# Design review: a minibinder for an archaeal Mrr domain protein

## The starting design and its footing

The starting design was a 65-residue, three-helix minibinder directed at a type IV restriction endonuclease Mrr domain-containing protein from a Candidatus Bathyarchaeota archaeon. All structures and binding changes described here were computed, and none was observed experimentally.

Target sequence: MEPEVHLIEKYFQEILHCFTMTNVRLKRGKEIDLLAINPMTGEKFHVEARVATSRGFALREKDTYTSQGRPHRRGLDYFAKEKFDHLTVVEKIRELFGSSDYRKVLIVWNTEDNFAHLPQLAKEKYNIEIWGIRHLLREFMKTRITTGSRDDILRTMELVSSILHEEKILKLDRL

Starting binder sequence: MKEEEKRKKIYRRYLREINRFLKNHPELAIEAFKIIVKKFKKNPKPTEDFFKEVIKLLKKIKKKS

Backbone model:
Amino acid sequence: MEPEVHLIEKYFQEILHCFTMTNVRLKRGKEIDLLAINPMTGEKFHVEARVATSRGFALREKDTYTSQGRPHRRGLDYFAKEKFDHLTVVEKIRELFGSSDYRKVLIVWNTEDNFAHLPQLAKEKYNIEIWGIRHLLREFMKTRITTGSRDDILRTMELVSSILHEEKILKLDRL
Amino acid sequence: MKEEEKRKKIYRRYLREINRFLKNHPELAIEAFKIIVKKFKKNPKPTEDFFKEVIKLLKKIKKKS
């Protein structure tokens, strides 16, 4: 499991109070990153992650290509067509949820326009919500989930949160 | 509101247990997820006993597999 998918999984479970399935394999090598349902509200989600932080990846509307014409970075159009709206994917989700009424969420590190316009375009054109992984991380740290959990991600988030608090206190004391 | 915080901790524990079952039994996850969706759709305000019933059903599916 990719680390970013595991983090998103725990966000949906612990913050959004969902049951989740991750890495749902389909025919011909297709895969759904995460499905979630909130049992208290009936709210359902299909979630895909594009959270490469290396080299400052930022989501664009369209694919980019190398100078040799090979695909370099997938854009919103690719995710809409191949991850969310592909017939095989839609049919599987309808089987699992018993409904076509669910939210489509693409989770990214950043957009090329720093979330100024691309999220609105995604919603209007494809009915896709774009969420920022940094916001999810901030909510994790604010919530202060005290789990006593054996879960590695939750324990790691607790440690990181503690270090950030300590560093702020130390810097304030020096002023 | 000590009682409300205690109730939230109990619900989180059951949610974690059910999510662990789904992760640990990928071959059963589709059937289990359908049962979970169906059961919770009928119960907009589930109790602790309801969560225990769901867990019992999931274990029953495991035994039949």

Binder helix 1 lay across target residues Gln13 to Thr20 and reached target Pro39 and Met40. Its Asn19 hydrogen-bonded to the backbone of target Cys18 and Thr20, while its Arg16 and Lys23 formed salt bridges with target Glu14 and Glu9. Helix 2 covered a nonpolar stretch that included target Phe19, Met21, Ile37 and Phe97, and its Lys34 paired with target Glu95. Each mutant was built on, and compared with, the best design up to that point, called the current lead.

## Helix 1 and the binder's body

The first mutant combined Tyr11→Trp and Leu15→Val in helix 1. Tyr11 had rested on target Met40, and Leu15 on target His17, Phe19 and Pro39. With both introduced, predicted affinity held about steady, so the starting design stayed. Trp11 still met target Met40, the shorter Val15 no longer reached target Pro39, and binder Arg12 picked up target His17. Either both substitutions were tolerated or their effects offset each other.

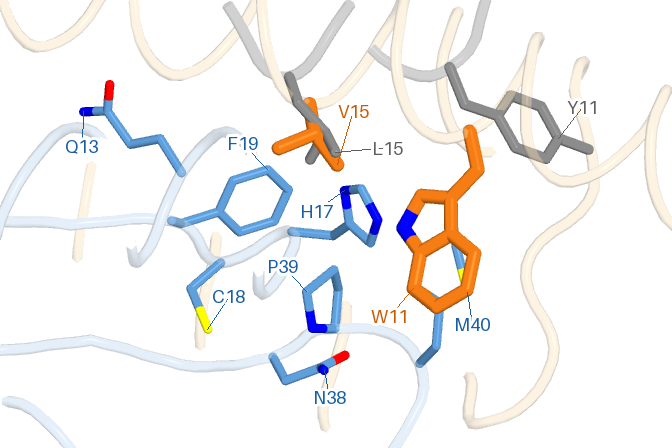
Tyr11→Trp and Leu15→Val near target His17, Phe19, Pro39 and Met40, with old side chains gray, new ones orange and target residues blue. The close-ups each come from a single predicted structure, whose polar contacts are dashed; only those that persist from model to model count as bonds in the text.

Phe50→Ala shortened a helix 3 residue that had no stable contact with the target. In silico, it raised affinity greatly, and the mutant became the current lead. Ala50 made no stable contact either, but binder Pro46 and Phe51 gained target Pro39, and binder Phe33 exchanged target Phe19 for Leu35. The benefit was presumably indirect: removing a bulky ring may have let the helices settle differently against the target.

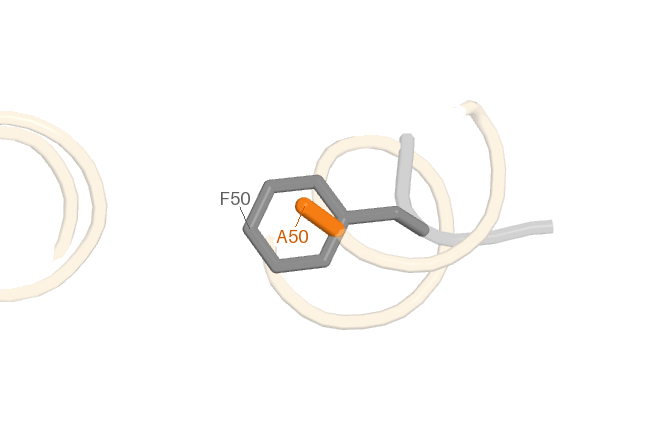
Phe50→Ala in the binder, with no target residue near enough to be drawn.

## Around target Phe19 and Pro39

Phe40→Met replaced a helix 2 ring that lay against target Phe19 and Pro39. The mutant was predicted to associate far less readily than the current lead. Binder Met40 held only target Pro39, and binder Phe33 lost target Leu35. A flexible chain probably could not cover both target rings as a broad aromatic face had.

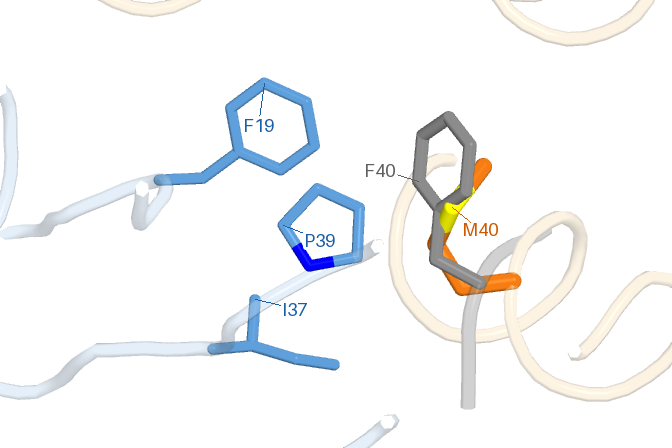
Phe40→Met beside target Phe19, Ile37 and Pro39.

Ile36→Leu altered another helix 2 residue touching target Phe19. When it was put into the binder, computed affinity fell sharply. Leu36 still touched that ring, while binder Phe33 shifted from target Leu35 back to Phe19. The two isomers differ only in branching, so the site seemed sensitive to shape as well as hydrophobicity.

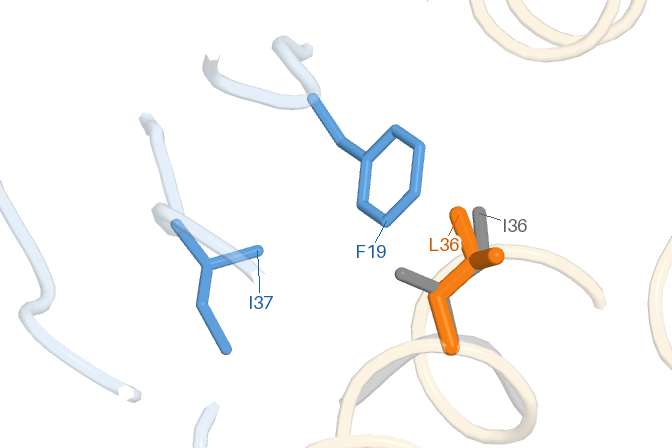
Ile36→Leu beside target Phe19 and Ile37.

Pro46→Gln changed the loop after helix 2, where the proline sat against target Pro39 and Met40. With glutamine introduced, predicted affinity dropped steeply. Gln46 retained target Met40 but lost Pro39. A longer, polar side chain was probably a poor fit for this close, nonpolar approach.

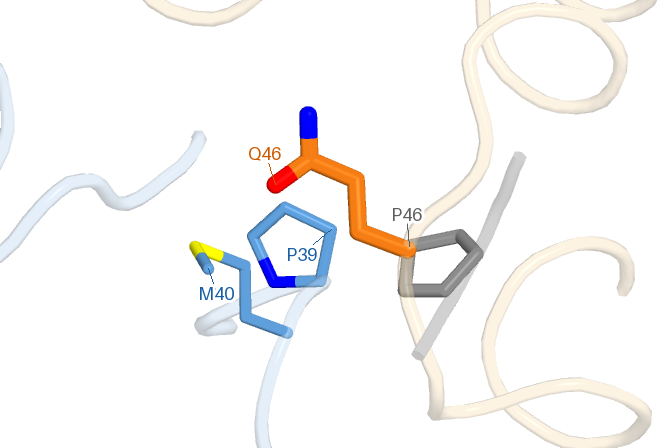
Pro46→Gln beside target Pro39 and Met40.

Ile18→Asp placed a charge in helix 1, where the isoleucine had leaned on target Phe19. In silico, affinity was greatly reduced. The mutant had no reliably modelled binding mode, so its contacts could not be read. Burying a carboxylate against an aromatic ring would strip away its water without supplying a partner, a plausible cause.

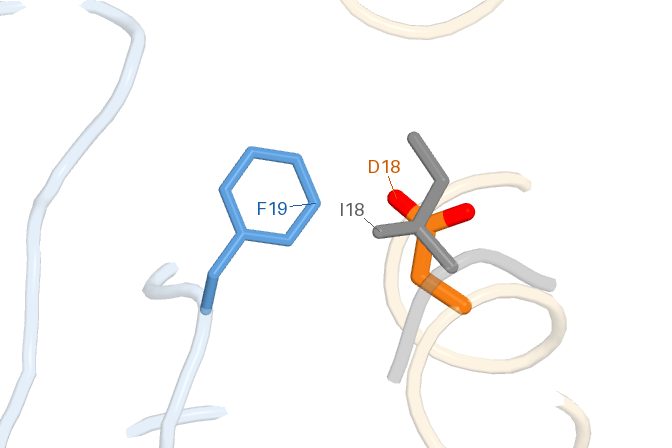
Ile18→Asp near target Phe19, with the mutant superimposed on the earlier design's pose.

## Binder positions 15 and 51

Leu15→Arg and Phe51→Tyr were made together. Leu15 had covered target His17, Phe19 and Pro39, and Phe51, in helix 3, had touched the latter two. This mutant was predicted to bind more readily and became the current lead. Arg15 hydrogen-bonded to the backbone of target Gln13 and took over the salt bridge to target Glu14 from binder Arg16. Tyr51 kept the phenylalanine's partners, and binder Tyr11 gained target His17 and hydrogen bonds to the backbone of target Gln13 and Cys18. The added polar contacts may have helped, but the credit could not be divided between the substitutions.

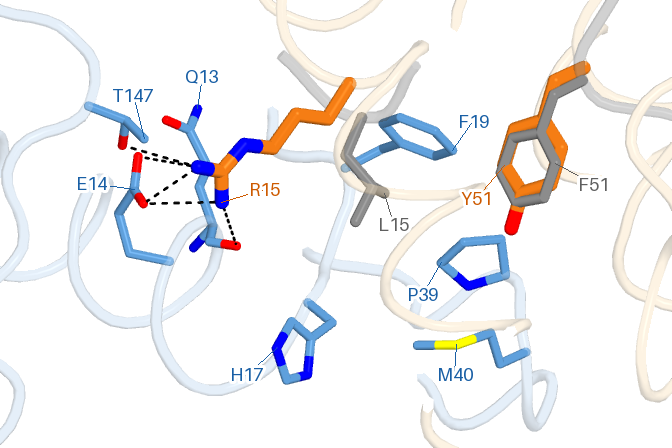
Leu15→Arg and Phe51→Tyr among target Gln13, Glu14, His17, Phe19 and Pro39.

Arg15→Ile and Tyr51→Glu revisited both sites, replacing the arginine that engaged target Gln13 and Glu14 and the ring on target Phe19 and Pro39. When the pair was put in, computed affinity fell heavily. No dependable pose emerged. Lost polar contacts, a charge on the nonpolar patch, or both could have been responsible.

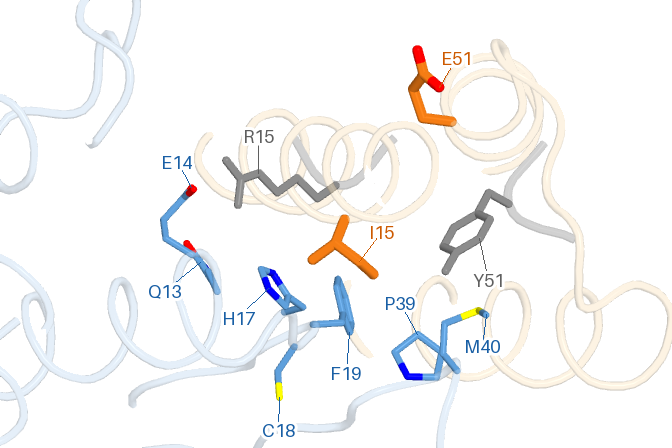
Arg15→Ile and Tyr51→Glu near target Gln13, Glu14, Phe19 and Pro39.

## The turn between helices 1 and 2

Lys23→Leu removed a charge near the end of helix 1. In the current lead this lysine only grazed target His6, though it had paired with target Glu9 at the start. With leucine introduced, predicted affinity was much lower. Leu23 found no lasting partner, and binder Asn19 lost its hydrogen bond to the backbone of target Cys18. That loss, or a weaker attraction to target Glu9, may have mattered more than the slight direct contact suggested.

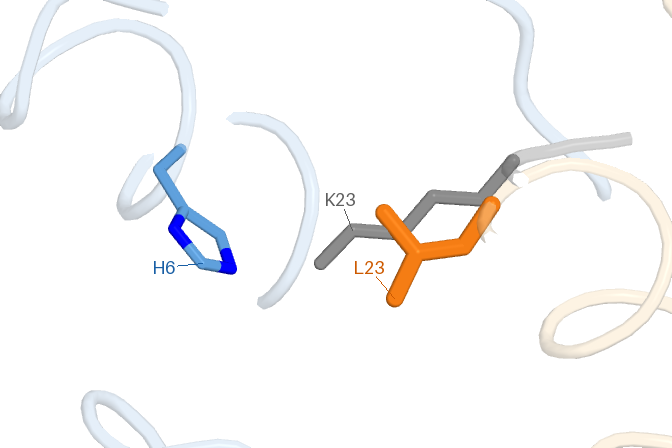
Lys23→Leu near target His6.

Leu22→Val and Ala29→Leu redistributed bulk across the turn. Leu22 had brushed target Thr20 and Met21, and Ala29 had brushed Met21 alone. In silico, the pair cut affinity severely. Leu29 settled on target Met21 and Val22 drew away, while binder Asn19 lost its packing on target Gln13 and Phe19 and its bond to target Cys18. Helix 1 may have been displaced, though neither substitution could be singled out.

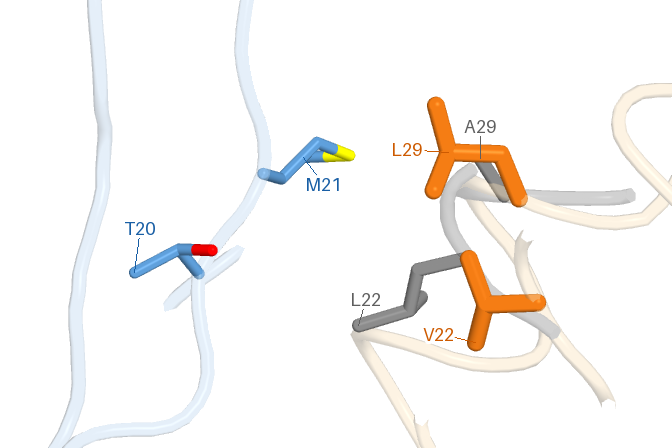
Leu22→Val and Ala29→Leu beside target Thr20 and Met21.

## The Phe19 patch and its borders

Tyr51→Arg exchanged the ring on target Phe19 and Pro39 for a long cation. The mutant was expected to associate far less readily than the current lead, and it could not be placed on the target with confidence. This nonpolar site probably offered too little compensation for burying a charge.

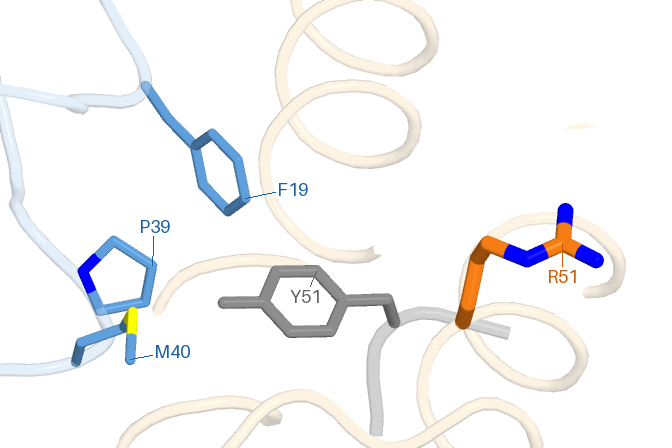
Tyr51→Arg near target Phe19, Pro39 and Met40.

Arg15→Ile was then made alone, removing the side chain that bonded to target Gln13 and Glu14. When it was put in, computed affinity barely moved, and the current lead stayed. Ile15 lay on target His17 and Phe19, and binder Arg16 resumed the salt bridge to target Glu14, perhaps offsetting the loss. This pointed to Glu51 as the main liability in the earlier double mutant. It also hinted that Tyr51 had contributed to the gain first seen alongside Arg15.

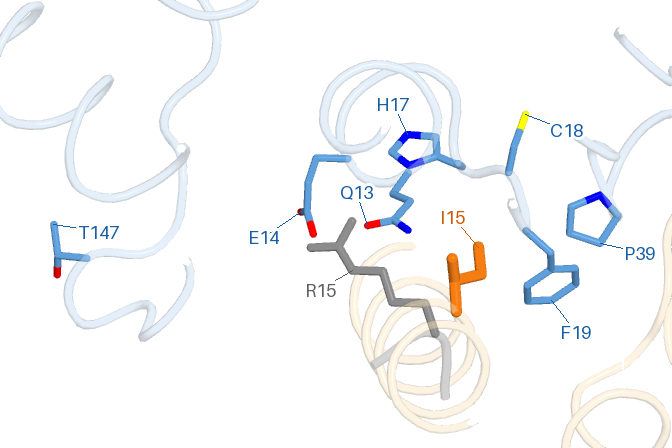
Arg15→Ile near target Gln13, Glu14, His17 and Phe19.

Ile30→Phe enlarged a helix 2 residue that touched target Leu96. With the ring introduced, predicted affinity remained about level, and the substitution was not kept. Phe30 additionally reached target Met21, Val24 and Lys92. There was evidently room here, but wider contact brought no clear benefit.

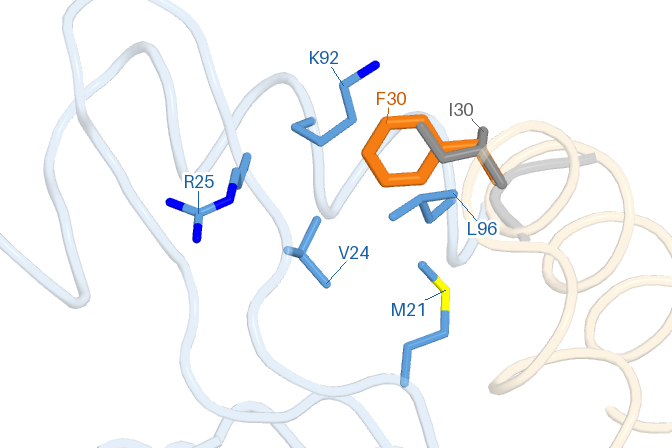
Ile30→Phe among target Met21, Val24, Lys92 and Leu96.

Tyr51→Trp put a larger aromatic where tyrosine met target Phe19 and Pro39. In silico, affinity declined steeply. Trp51 kept both partners, but binder Lys8 lost target His17 and Met40, and binder Tyr11 lost its bond to target Gln13. The indole may have been too bulky, although the same losses had accompanied the neutral Arg15→Ile and so could not explain the drop by themselves.

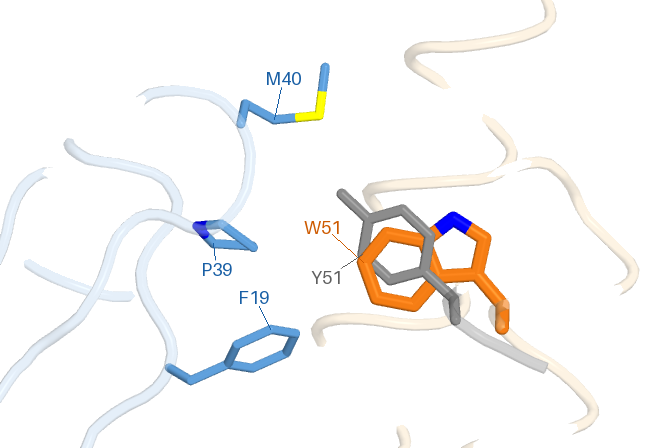
Tyr51→Trp beside target Phe19, Pro39 and Met40.

## Helix 2 and the following loop

Phe33→Leu reduced a ring that spanned target Thr20, Met21, Leu35, Ala36, Ile37 and Phe97. The mutant was predicted to bind far less readily than the current lead. Leu33 reached only target Met21 and Leu96, which suggested that it was too small to fill the hydrophobic site.

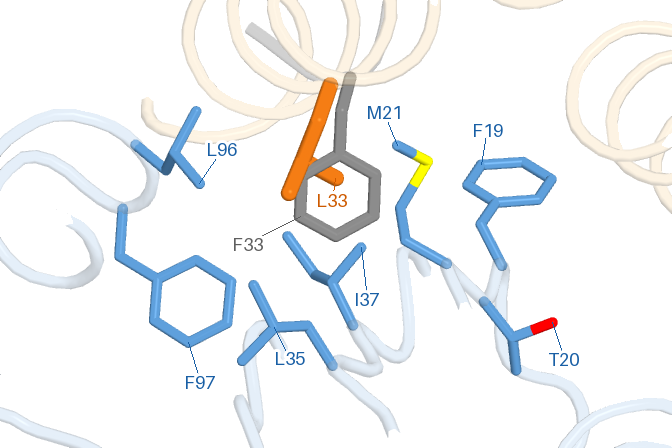
Phe33→Leu among target Thr20, Met21, Leu35, Ile37, Leu96 and Phe97.

Pro46→Ala trimmed the loop residue lying on target Pro39 and Met40. When it was put in, computed affinity was essentially unchanged, and proline was retained. Ala46 kept target Pro39 and released Met40, the reverse of Gln46. A small, nonpolar residue against target Pro39 thus seemed to matter more than proline's rigidity. Binder Asn19 also lost its bond to target Cys18, so that bond alone was unlikely to explain the earlier declines.

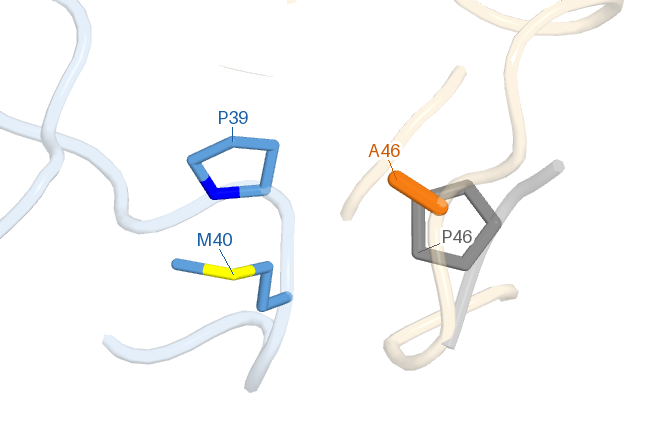
Pro46→Ala beside target Pro39 and Met40.

Lys45→Tyr changed the adjacent loop residue, whose backbone hydrogen-bonded to that of target Met40. With tyrosine introduced, predicted affinity fell, though less drastically than in the other declines. Tyr45 only skimmed target Met40, and the bond was gone. Since that bond involved no side-chain atoms, the ring presumably disturbed it by shifting the loop.

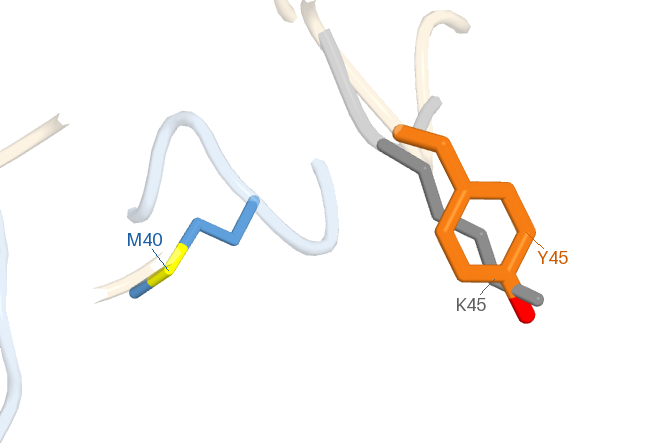
Lys45→Tyr beside target Met40.

Ile30→Asp put an acid in place of the helix 2 isoleucine touching target Leu96. In silico, affinity rose, and the mutant became the current lead. Asp30 maintained that contact and formed a salt bridge with target Lys92, despite the like charge of target Glu95 nearby. Binder Lys41 also gained a hydrogen bond to the backbone of target Gly98. Given the neutral result with phenylalanine, charge pairing at this probably solvent-accessible edge appeared more useful than bulk.

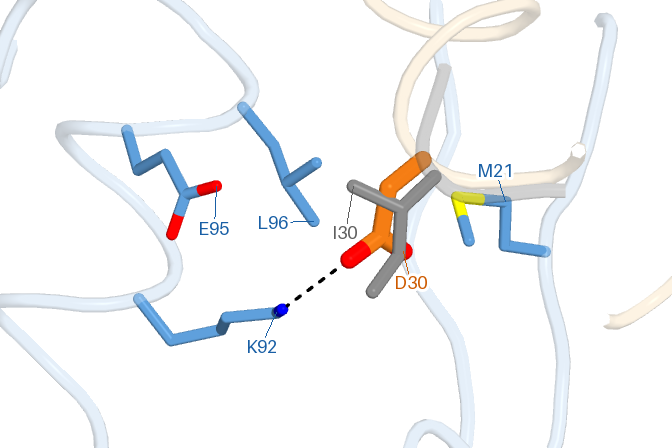
Ile30→Asp among target Met21, Lys92, Glu95 and Leu96.

## The resulting design

The best design overall carried Leu15→Arg, Ile30→Asp, Phe50→Ala and Phe51→Tyr. Its interface was modelled with confidence, and it was predicted to bind far better than the starting design.

Final binder sequence: MKEEEKRKKIYRRYRREINRFLKNHPELADEAFKIIVKKFKKNPKPTEDAYKEVIKLLKKIKKKS

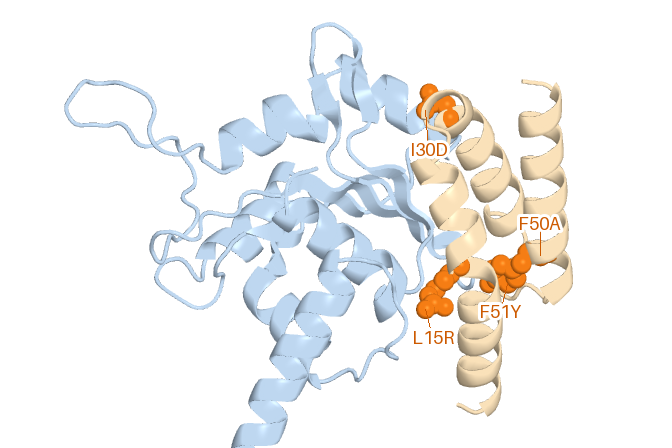
The final complex, with the target pale blue, the binder pale orange and the side chains that differ from the start as orange spheres.

## What the predictions favored

The predictions favored a closely fitted, uncharged surface over target Phe19 and Pro39, supplied by binder Ile18, Ile36, Phe40 and Tyr51, with proline or alanine at 46. Binder Phe33 anchored the neighboring site around target Met21, Leu35, Ile37 and Phe97. Behind the interface, alanine was much preferred to phenylalanine at binder position 50.

At the rim, the predictions favored complementary charges: binder Asp30 by target Lys92, binder Lys23 toward target Glu9, and an arginine at binder position 15 or 16 for target Glu14. Binder Tyr11, Asn19 and the backbone of Lys45 offered hydrogen bonds to the target's main chain, though these bonds were not tested in isolation.

The changes to avoid, by these predictions, were charges at binder positions 18 and 51, loss of the rings at 33 and 40, bulkier replacements at 45, 46 and 51, leucine at 23 or 36, and Val22 combined with Leu29. Around target Phe19, staying hydrophobic was not enough, and the side chain's shape also had to fit.